# Editing a nanobody against CbiX

The target is the cobalamin biosynthesis protein CbiX from Planctomycetia, or possibly one domain of it.

Target sequence: MTATNAILLIAHGSRRAEANADLNHLAEQIRQRGRYAIVETAYLELAEPDIETGGVRCVERGASQVTLLPYFLSPGVHVREDLIEARETLSKRFPEVAFRVAEPLGRHPLLIDIVEQRAQECEAVEPAHS

Starting nanobody, numbered sequentially along the chain: EVQLLESGGGLVQPGGSLRLSCAASGRTDSIKRMGWFRQAPGKGREFVATIWWSSGGTYYGDSVKGRFTISRDNSKNTAYLQMNSLRAEDTAVYYCAAAERRWRARESEDGYDYWGQGTQVTVSS

The two are predicted to dock like this:
């Protein structure tokens, strides 16, 4: 049987709607690539939905494997513990679905390219002079 | 173990205000989020509001947004629900709830580990 893989993108959550919208934009971009049929977003606090609800949505949409993917550069120990506990809770609720916690963005090699590109963009802008 | 004790319920006129309190005791260091639910006669429990204990962030049910405010006082291990612009449909038993994990479902009873006994709020002329 072919596995149906979902990504649950997880961020901290913010009162600022613009900050939360960035994660939704990323989810839509990943969906458009077509490599993952199910891409959902969830938040630790404040923004909808919570991680538990987000995980359930992945399963209801037909996922047989769900990756809890922390959209964090360097999550603290408490965030890591939260994600492990969420995986265990969701696994208990849906024993025929595989839940996994991905590594955070951290030291991923592609971040080097992103940092250099952002610096180069700034260098292309004329500095102010008087 | 955590014990929750609600207070502040009572009778109030439409348009009036009331403030509920929920004092937590026992292993209060395990609390990461507190919230309020309500139950009108013949209905299930409806989510009202929740507050994240450390950050102070809040989240509200649609029916009370803009009229109710949840807050907390960490030094007293107490959550508060300020209810303004009360309506007849706000009549219910209000239950305090607490969760040991911040990431649990916010609007579902299953997302909360501890419950108070409830306090009656009646909005009537």

Every structure and binding outcome described here is computed, not measured.

## W52K

What happens when lysine replaces the binder's Trp52, in CDR2? The design ranks far lower than the start. Tryptophan rests against the target's loop residues Glu45 and Leu46, whereas the lysine variant cannot be placed reliably. A flexible chain may be a poor substitute for a broad ring, even beside an acid.

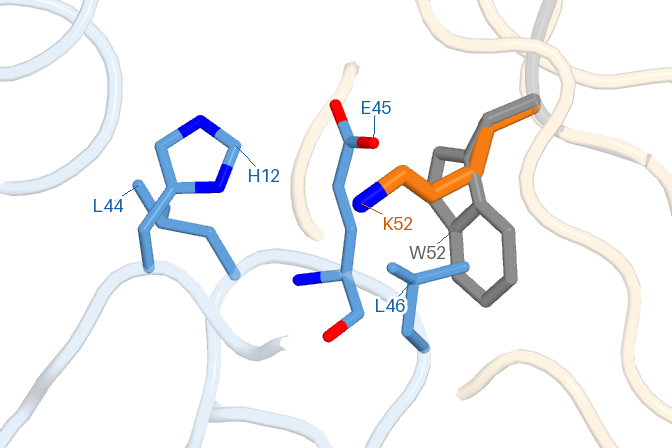
W52K laid onto the earlier pose near the target's Glu45 and Leu46, with the old side chain gray, the new one orange and target residues blue. Each close-up shows one of several predicted models, with close polar atoms joined by dashes; a bond that most other predictions lack is treated as absent in the text.

## W103Y/R104G/A105R

How does the start respond to these neighboring edits in CDR3? It ranks far lower, and its binding mode becomes uncertain. Originally, Trp103 lies against the target's helical residues Ile51, Asp82, Glu85, Ala86 and Thr89, while Arg104 and the backbone of Ala105 engage the target's Glu52. Any of the edits could be responsible.

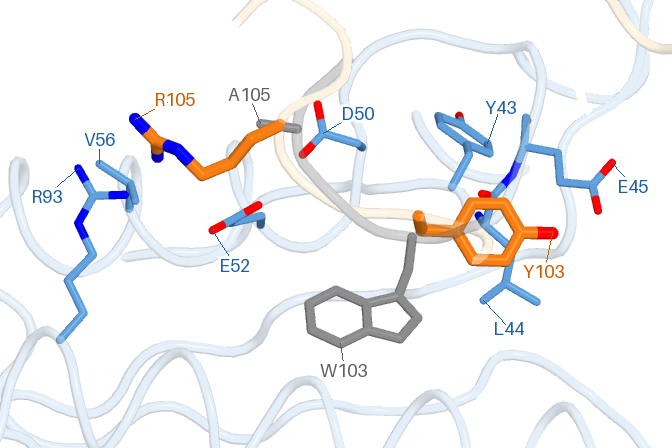
W103Y and A105R laid onto the earlier pose, with target residues including Glu45, Asp50 and Glu52.

## G57L

What does leucine do in place of the binder's Gly57, in CDR2? This variant ranks far lower. Glycine only grazes the target's Arg15 and Leu46, and leucine yields no dependable model of the complex. The loop may need glycine's small size or backbone freedom.

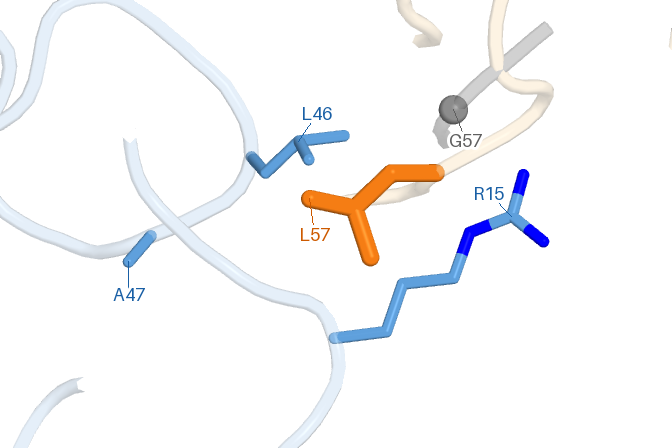
G57L beside the target's Arg15, Leu46 and Ala47.

## W52Y

How does tyrosine fare at binder position 52? It ranks higher than the start, and this becomes the best design so far.

The smaller ring keeps contact with the target's Glu45 but leaves Leu46. The binder's Ser55 gains a backbone hydrogen bond to the target's Arg15, and Tyr59 trades its hydrogen bond to Glu48 for bonds to the backbone of Glu45 and Ala47. Although the binder's Arg106 loses its bond to the Leu46 backbone, CDR2 seems to settle more comfortably.

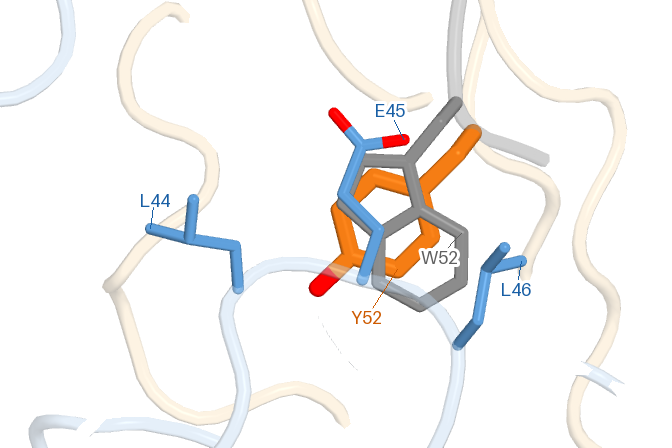
W52Y beside the target's Leu44, Glu45 and Leu46.

## R101N

What follows when the binder's Arg101, in CDR3, becomes asparagine? The design ranks lower than the best design so far. Arginine forms a salt bridge with the target's helical Glu85, but the shorter, neutral asparagine makes no lasting contact. A new hydrogen bond from the binder's Arg106 to the target's Leu44 backbone apparently cannot compensate.

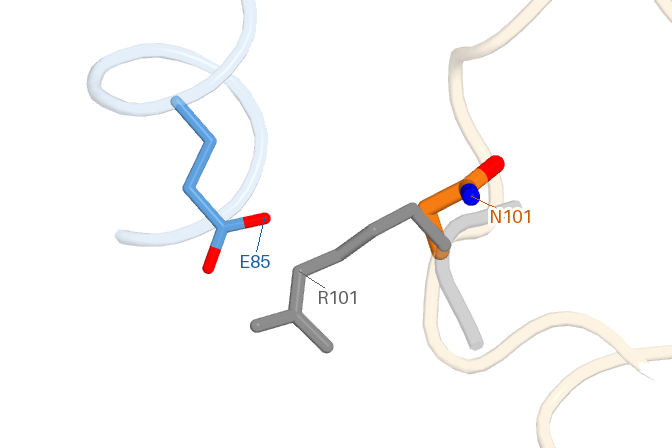
R101N with the target's Glu85.

## Y52W/W103Y/R106V

Where does this combination across CDR2 and CDR3 land? It ranks far lower, with no trustworthy placement on the target. It undoes the earlier gain at position 52, shrinks the ring at 103 and removes Arg106, which bonds to the target's Ala47 backbone and lies against Asp50. These effects cannot be separated.

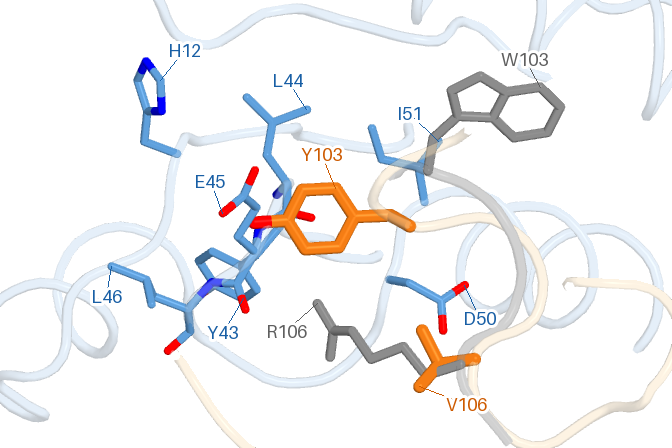
W103Y and R106V laid onto the earlier pose, with target residues including Leu46, Asp50 and Ile51.

## Y59N

What comes of asparagine at the binder's Tyr59, in CDR2? The result ranks far lower. Tyrosine lies against the target's Glu48 and bonds to the backbone of Glu45 and Ala47, while asparagine contacts Leu46 and bonds to its backbone instead. The binder's Ser55 and Trp103 also lose hydrogen bonds to the target's Arg15 and Glu85, respectively. The ring may help seat the whole interface.

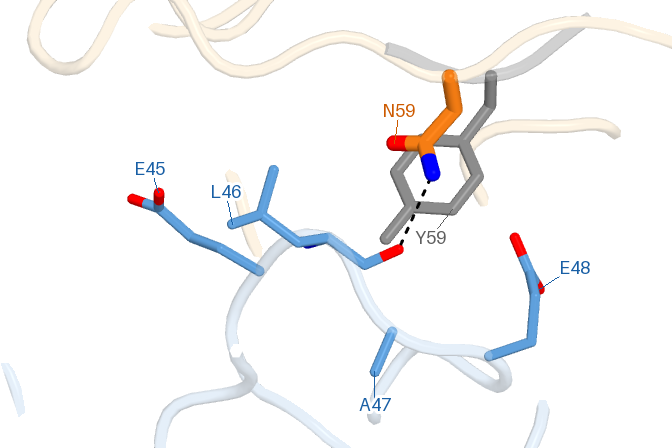
Y59N beside the target's loop from Glu45 to Glu48.

## Y52F/S55R/R106Y

How do these edits fare together? They rank far lower than the best design so far.

The binder's Phe52 still meets the target's Glu45. Arg55 gives up serine's hydrogen bond to Glu45 but bonds to the target's His12 and Gly13 backbone. The binder's Tyr106 keeps contact with the target's Asp50 while losing the bond to Ala47. The contacts do not explain so large a drop, a reminder that new ones need not improve a design.

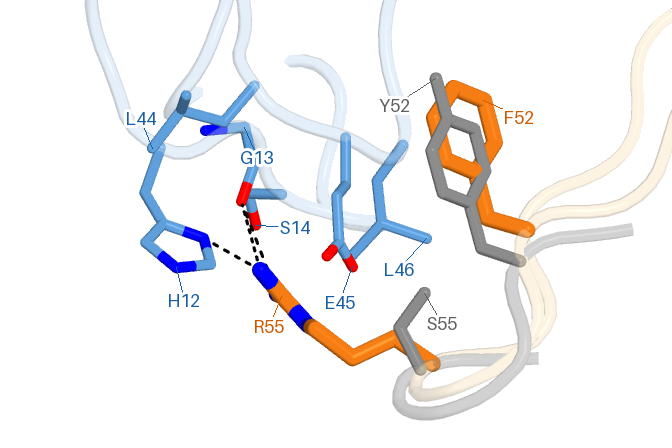
S55R and Y52F near the target's His12, Gly13, Glu45 and Leu46.

## Y52W/G57D/R101I

What is the effect of this set? The design ranks far lower, and its position on the target is unresolved. It reverses the tyrosine edit, fills in the binder's Gly57 and removes the charge that pairs with the target's Glu85. Earlier single edits make each a plausible contributor.

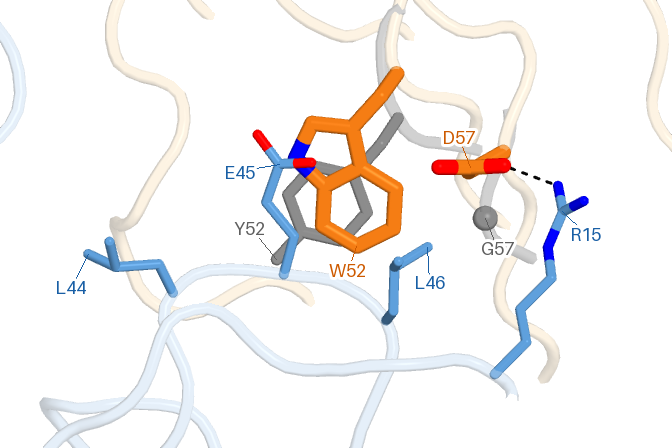
G57D and Y52W near the target's Arg15, Glu45 and Leu46.

## R104N

How does asparagine compare with the binder's Arg104, in CDR3? It ranks far lower. The salt bridge to the target's helical Glu52 becomes a hydrogen bond from a neutral side chain, and the binder's Trp103 no longer rests against Glu52. This acid seems to call for a long, positively charged partner.

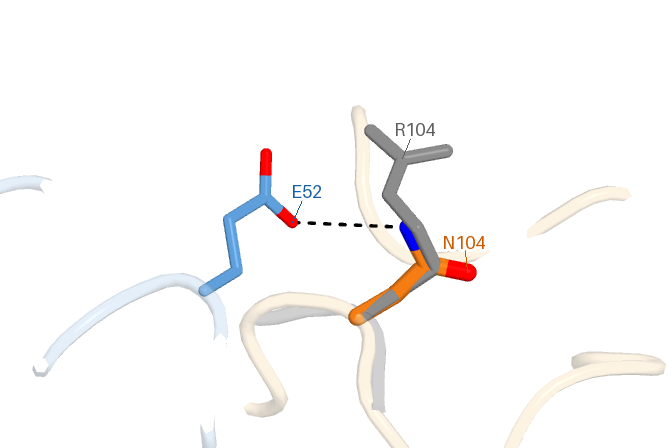
R104N with the target's Glu52.

## G56E/Y59F/E107R

What happens when two edits in CDR2 join one in CDR3? The design ranks higher and takes over as the best design so far, carrying all three forward alongside Tyr52.

The binder's Glu107 sits near the target's Glu48, where like charges repel, and arginine turns that encounter into a salt bridge. Phe59 lacks tyrosine's hydroxyl bonds but spreads along the target's loop from Glu45 to Glu48. The binder's Glu56, like glycine, only brushes the target's Arg15. Charge reversal is an appealing explanation, though no edit is isolated here.

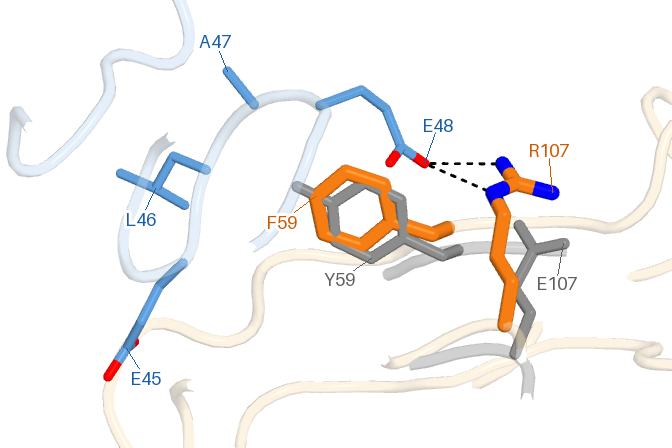
Y59F and E107R beside the target's loop from Glu45 to Glu48.

## Y52L/E56R/R107L

Where do these edits leave the design? It ranks lower than the best design so far. The binder's Leu52 still touches the target's Glu45, and Arg56 remains at the fringe near Arg15, but Leu107 cannot form the salt bridge to Glu48. The binder's Phe59 and Arg102 also lose close contact with the target's Glu45 and Asp82, respectively. The missing charge pair may contribute.

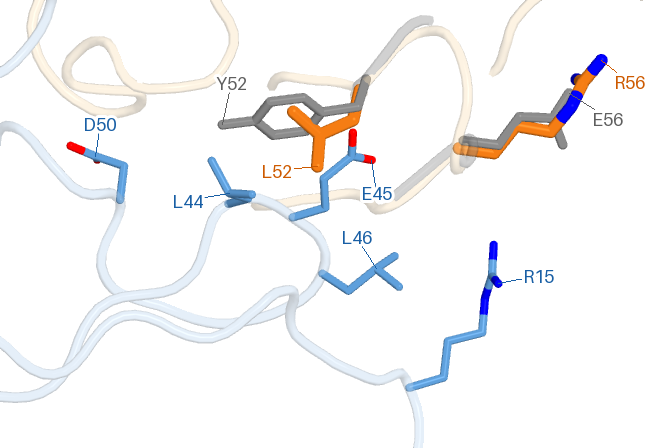
Y52L and E56R with target residues including Arg15, Glu45 and Leu46.

## W103Y

What does tyrosine do at binder position 103 on its own? It ranks lower. Tyrosine retains most of the helical contacts and the backbone hydrogen bond to the target's Glu52, but no longer lies against that residue, and it bonds to Thr89 instead of Glu85. The binder's Arg102 also sits less closely against the target's Asp82. Tryptophan's larger ring probably fills this surface better.

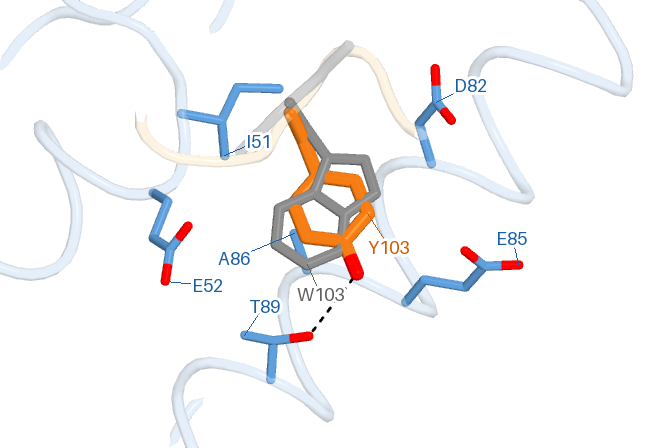
W103Y among the target's Ile51, Glu52, Asp82, Glu85, Ala86 and Thr89.

## R107K

How does lysine compare with arginine at binder position 107? The two rank about the same, so Arg107 stays. Lysine preserves the salt bridge to the target's Glu48, although the binder's Arg106 loses its own bridge to that acid. Positive charge seems to matter more here than the group carrying it.

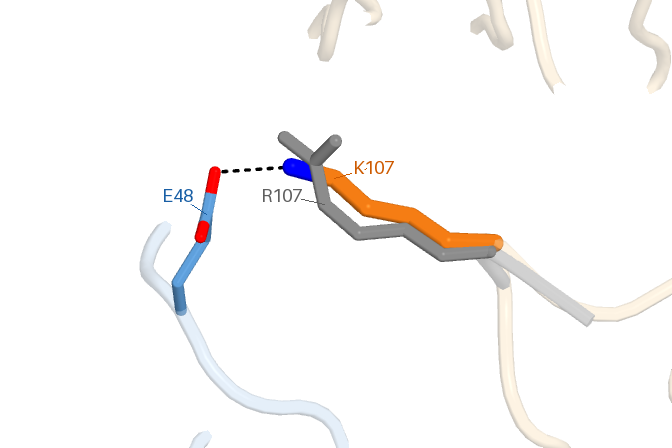
R107K with the target's Glu48.

## Y52I/R102V/A105Q

What results from these substitutions? The variant ranks far lower, and no reliable complex emerges. Valine removes the binder's Arg102, which forms salt bridges with the target's Glu45 and Asp82. That loss could be costly, but the ring at 52 and the small side chain facing the target's Glu52 are replaced too.

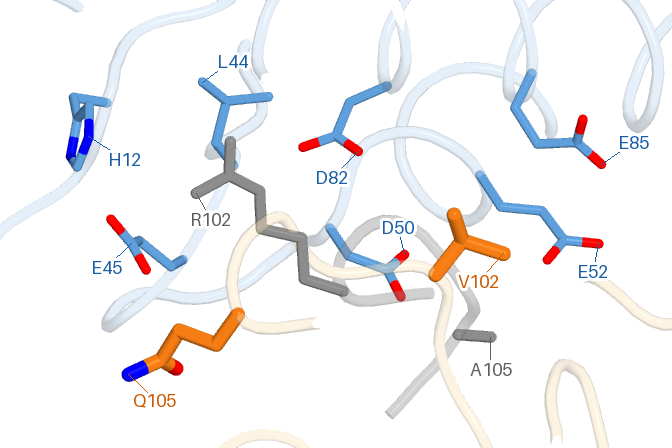
R102V and A105Q with target residues including Glu45, Glu52 and Asp82.

## R102N/W103R/A105Y

How does the design take these CDR3 edits? It ranks far lower, again without a settled binding mode. The binder loses Arg102's charge and Trp103's broad ring while gaining bulk at 105. An arginine one position along apparently cannot rescue the combination, despite the target's nearby acids.

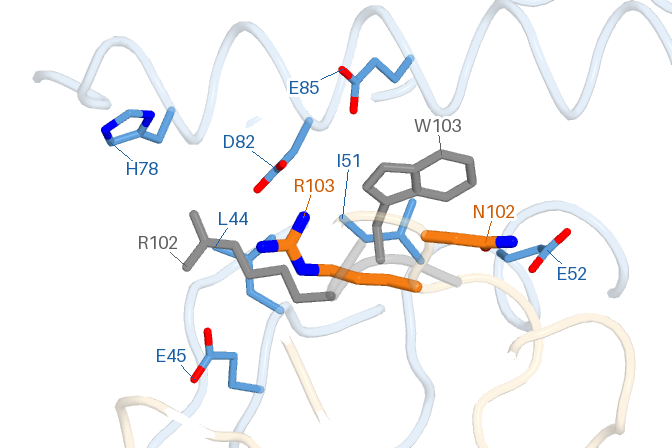
W103R and R102N laid onto the earlier pose, with target residues including Glu45, Asp82 and Glu85.

## Y52R/S55M/E56T

What do these CDR2 edits do together? The design ranks lower and is not kept.

The binder's Arg52 forms a salt bridge with the target's Glu45, so a positive charge can be accommodated here, and Thr56 bonds to the target's Arg15. However, Met55 loses serine's hydrogen bonds to both. The binder's Phe59 also leaves Glu45, and Arg106 loses its bridge to Glu48. The losses may outweigh the gains.

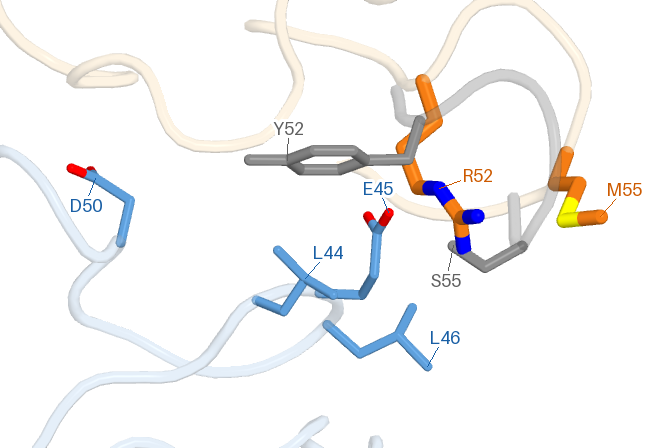
Y52R and S55M near the target's Leu44, Glu45, Leu46 and Asp50.

## The resulting design

The best design overall carries W52Y/G56E/Y59F/E107R. It ranks far higher than the start, and its interface is predicted with confidence.

Final sequence: EVQLLESGGGLVQPGGSLRLSCAASGRTDSIKRMGWFRQAPGKGREFVATIYWSSEGTFYGDSVKGRFTISRDNSKNTAYLQMNSLRAEDTAVYYCAAAERRWRARRSEDGYDYWGQGTQVTVSS

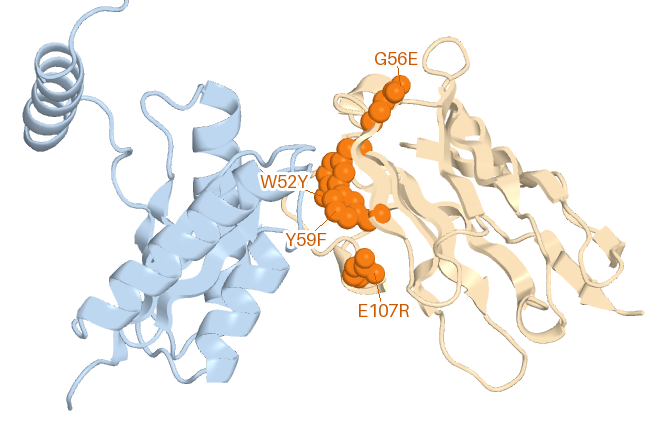
The final complex, with the target pale blue, the binder pale orange and side chains that differ from the start as orange spheres.

## What the target wants from a binder

The predictions favor a positively charged CDR3 against this acidic surface. The binder's Arg101 pairs with the target's Glu85, Arg102 with Glu45 and Asp82, and Arg104 with Glu52. Arg106 meets Ala47, Glu48 and Asp50, while either arginine or lysine at 107 pairs with Glu48. Single edits support the arginines at 101 and especially 104, whereas 102 and 106 change only in combinations. Tryptophan is preferred to tyrosine at 103, across the target's helices, with the small Ala105 nearby against Glu52.

In CDR2, the predictions favor tyrosine at 52 and an aromatic ring at 59, both against the target's loop around Glu45. The binder's Ser55 supplies hydrogen bonds to the target's Arg15 and Glu45, and position 57 appears best left as glycine. Any benefit from Glu56 remains unclear.

The models argue against neutralizing the CDR3 arginines, shrinking the ring at 103, putting lysine at 52 or asparagine at 59, adding bulk at 57 and, more tentatively, leaving an acid facing the target's Glu48.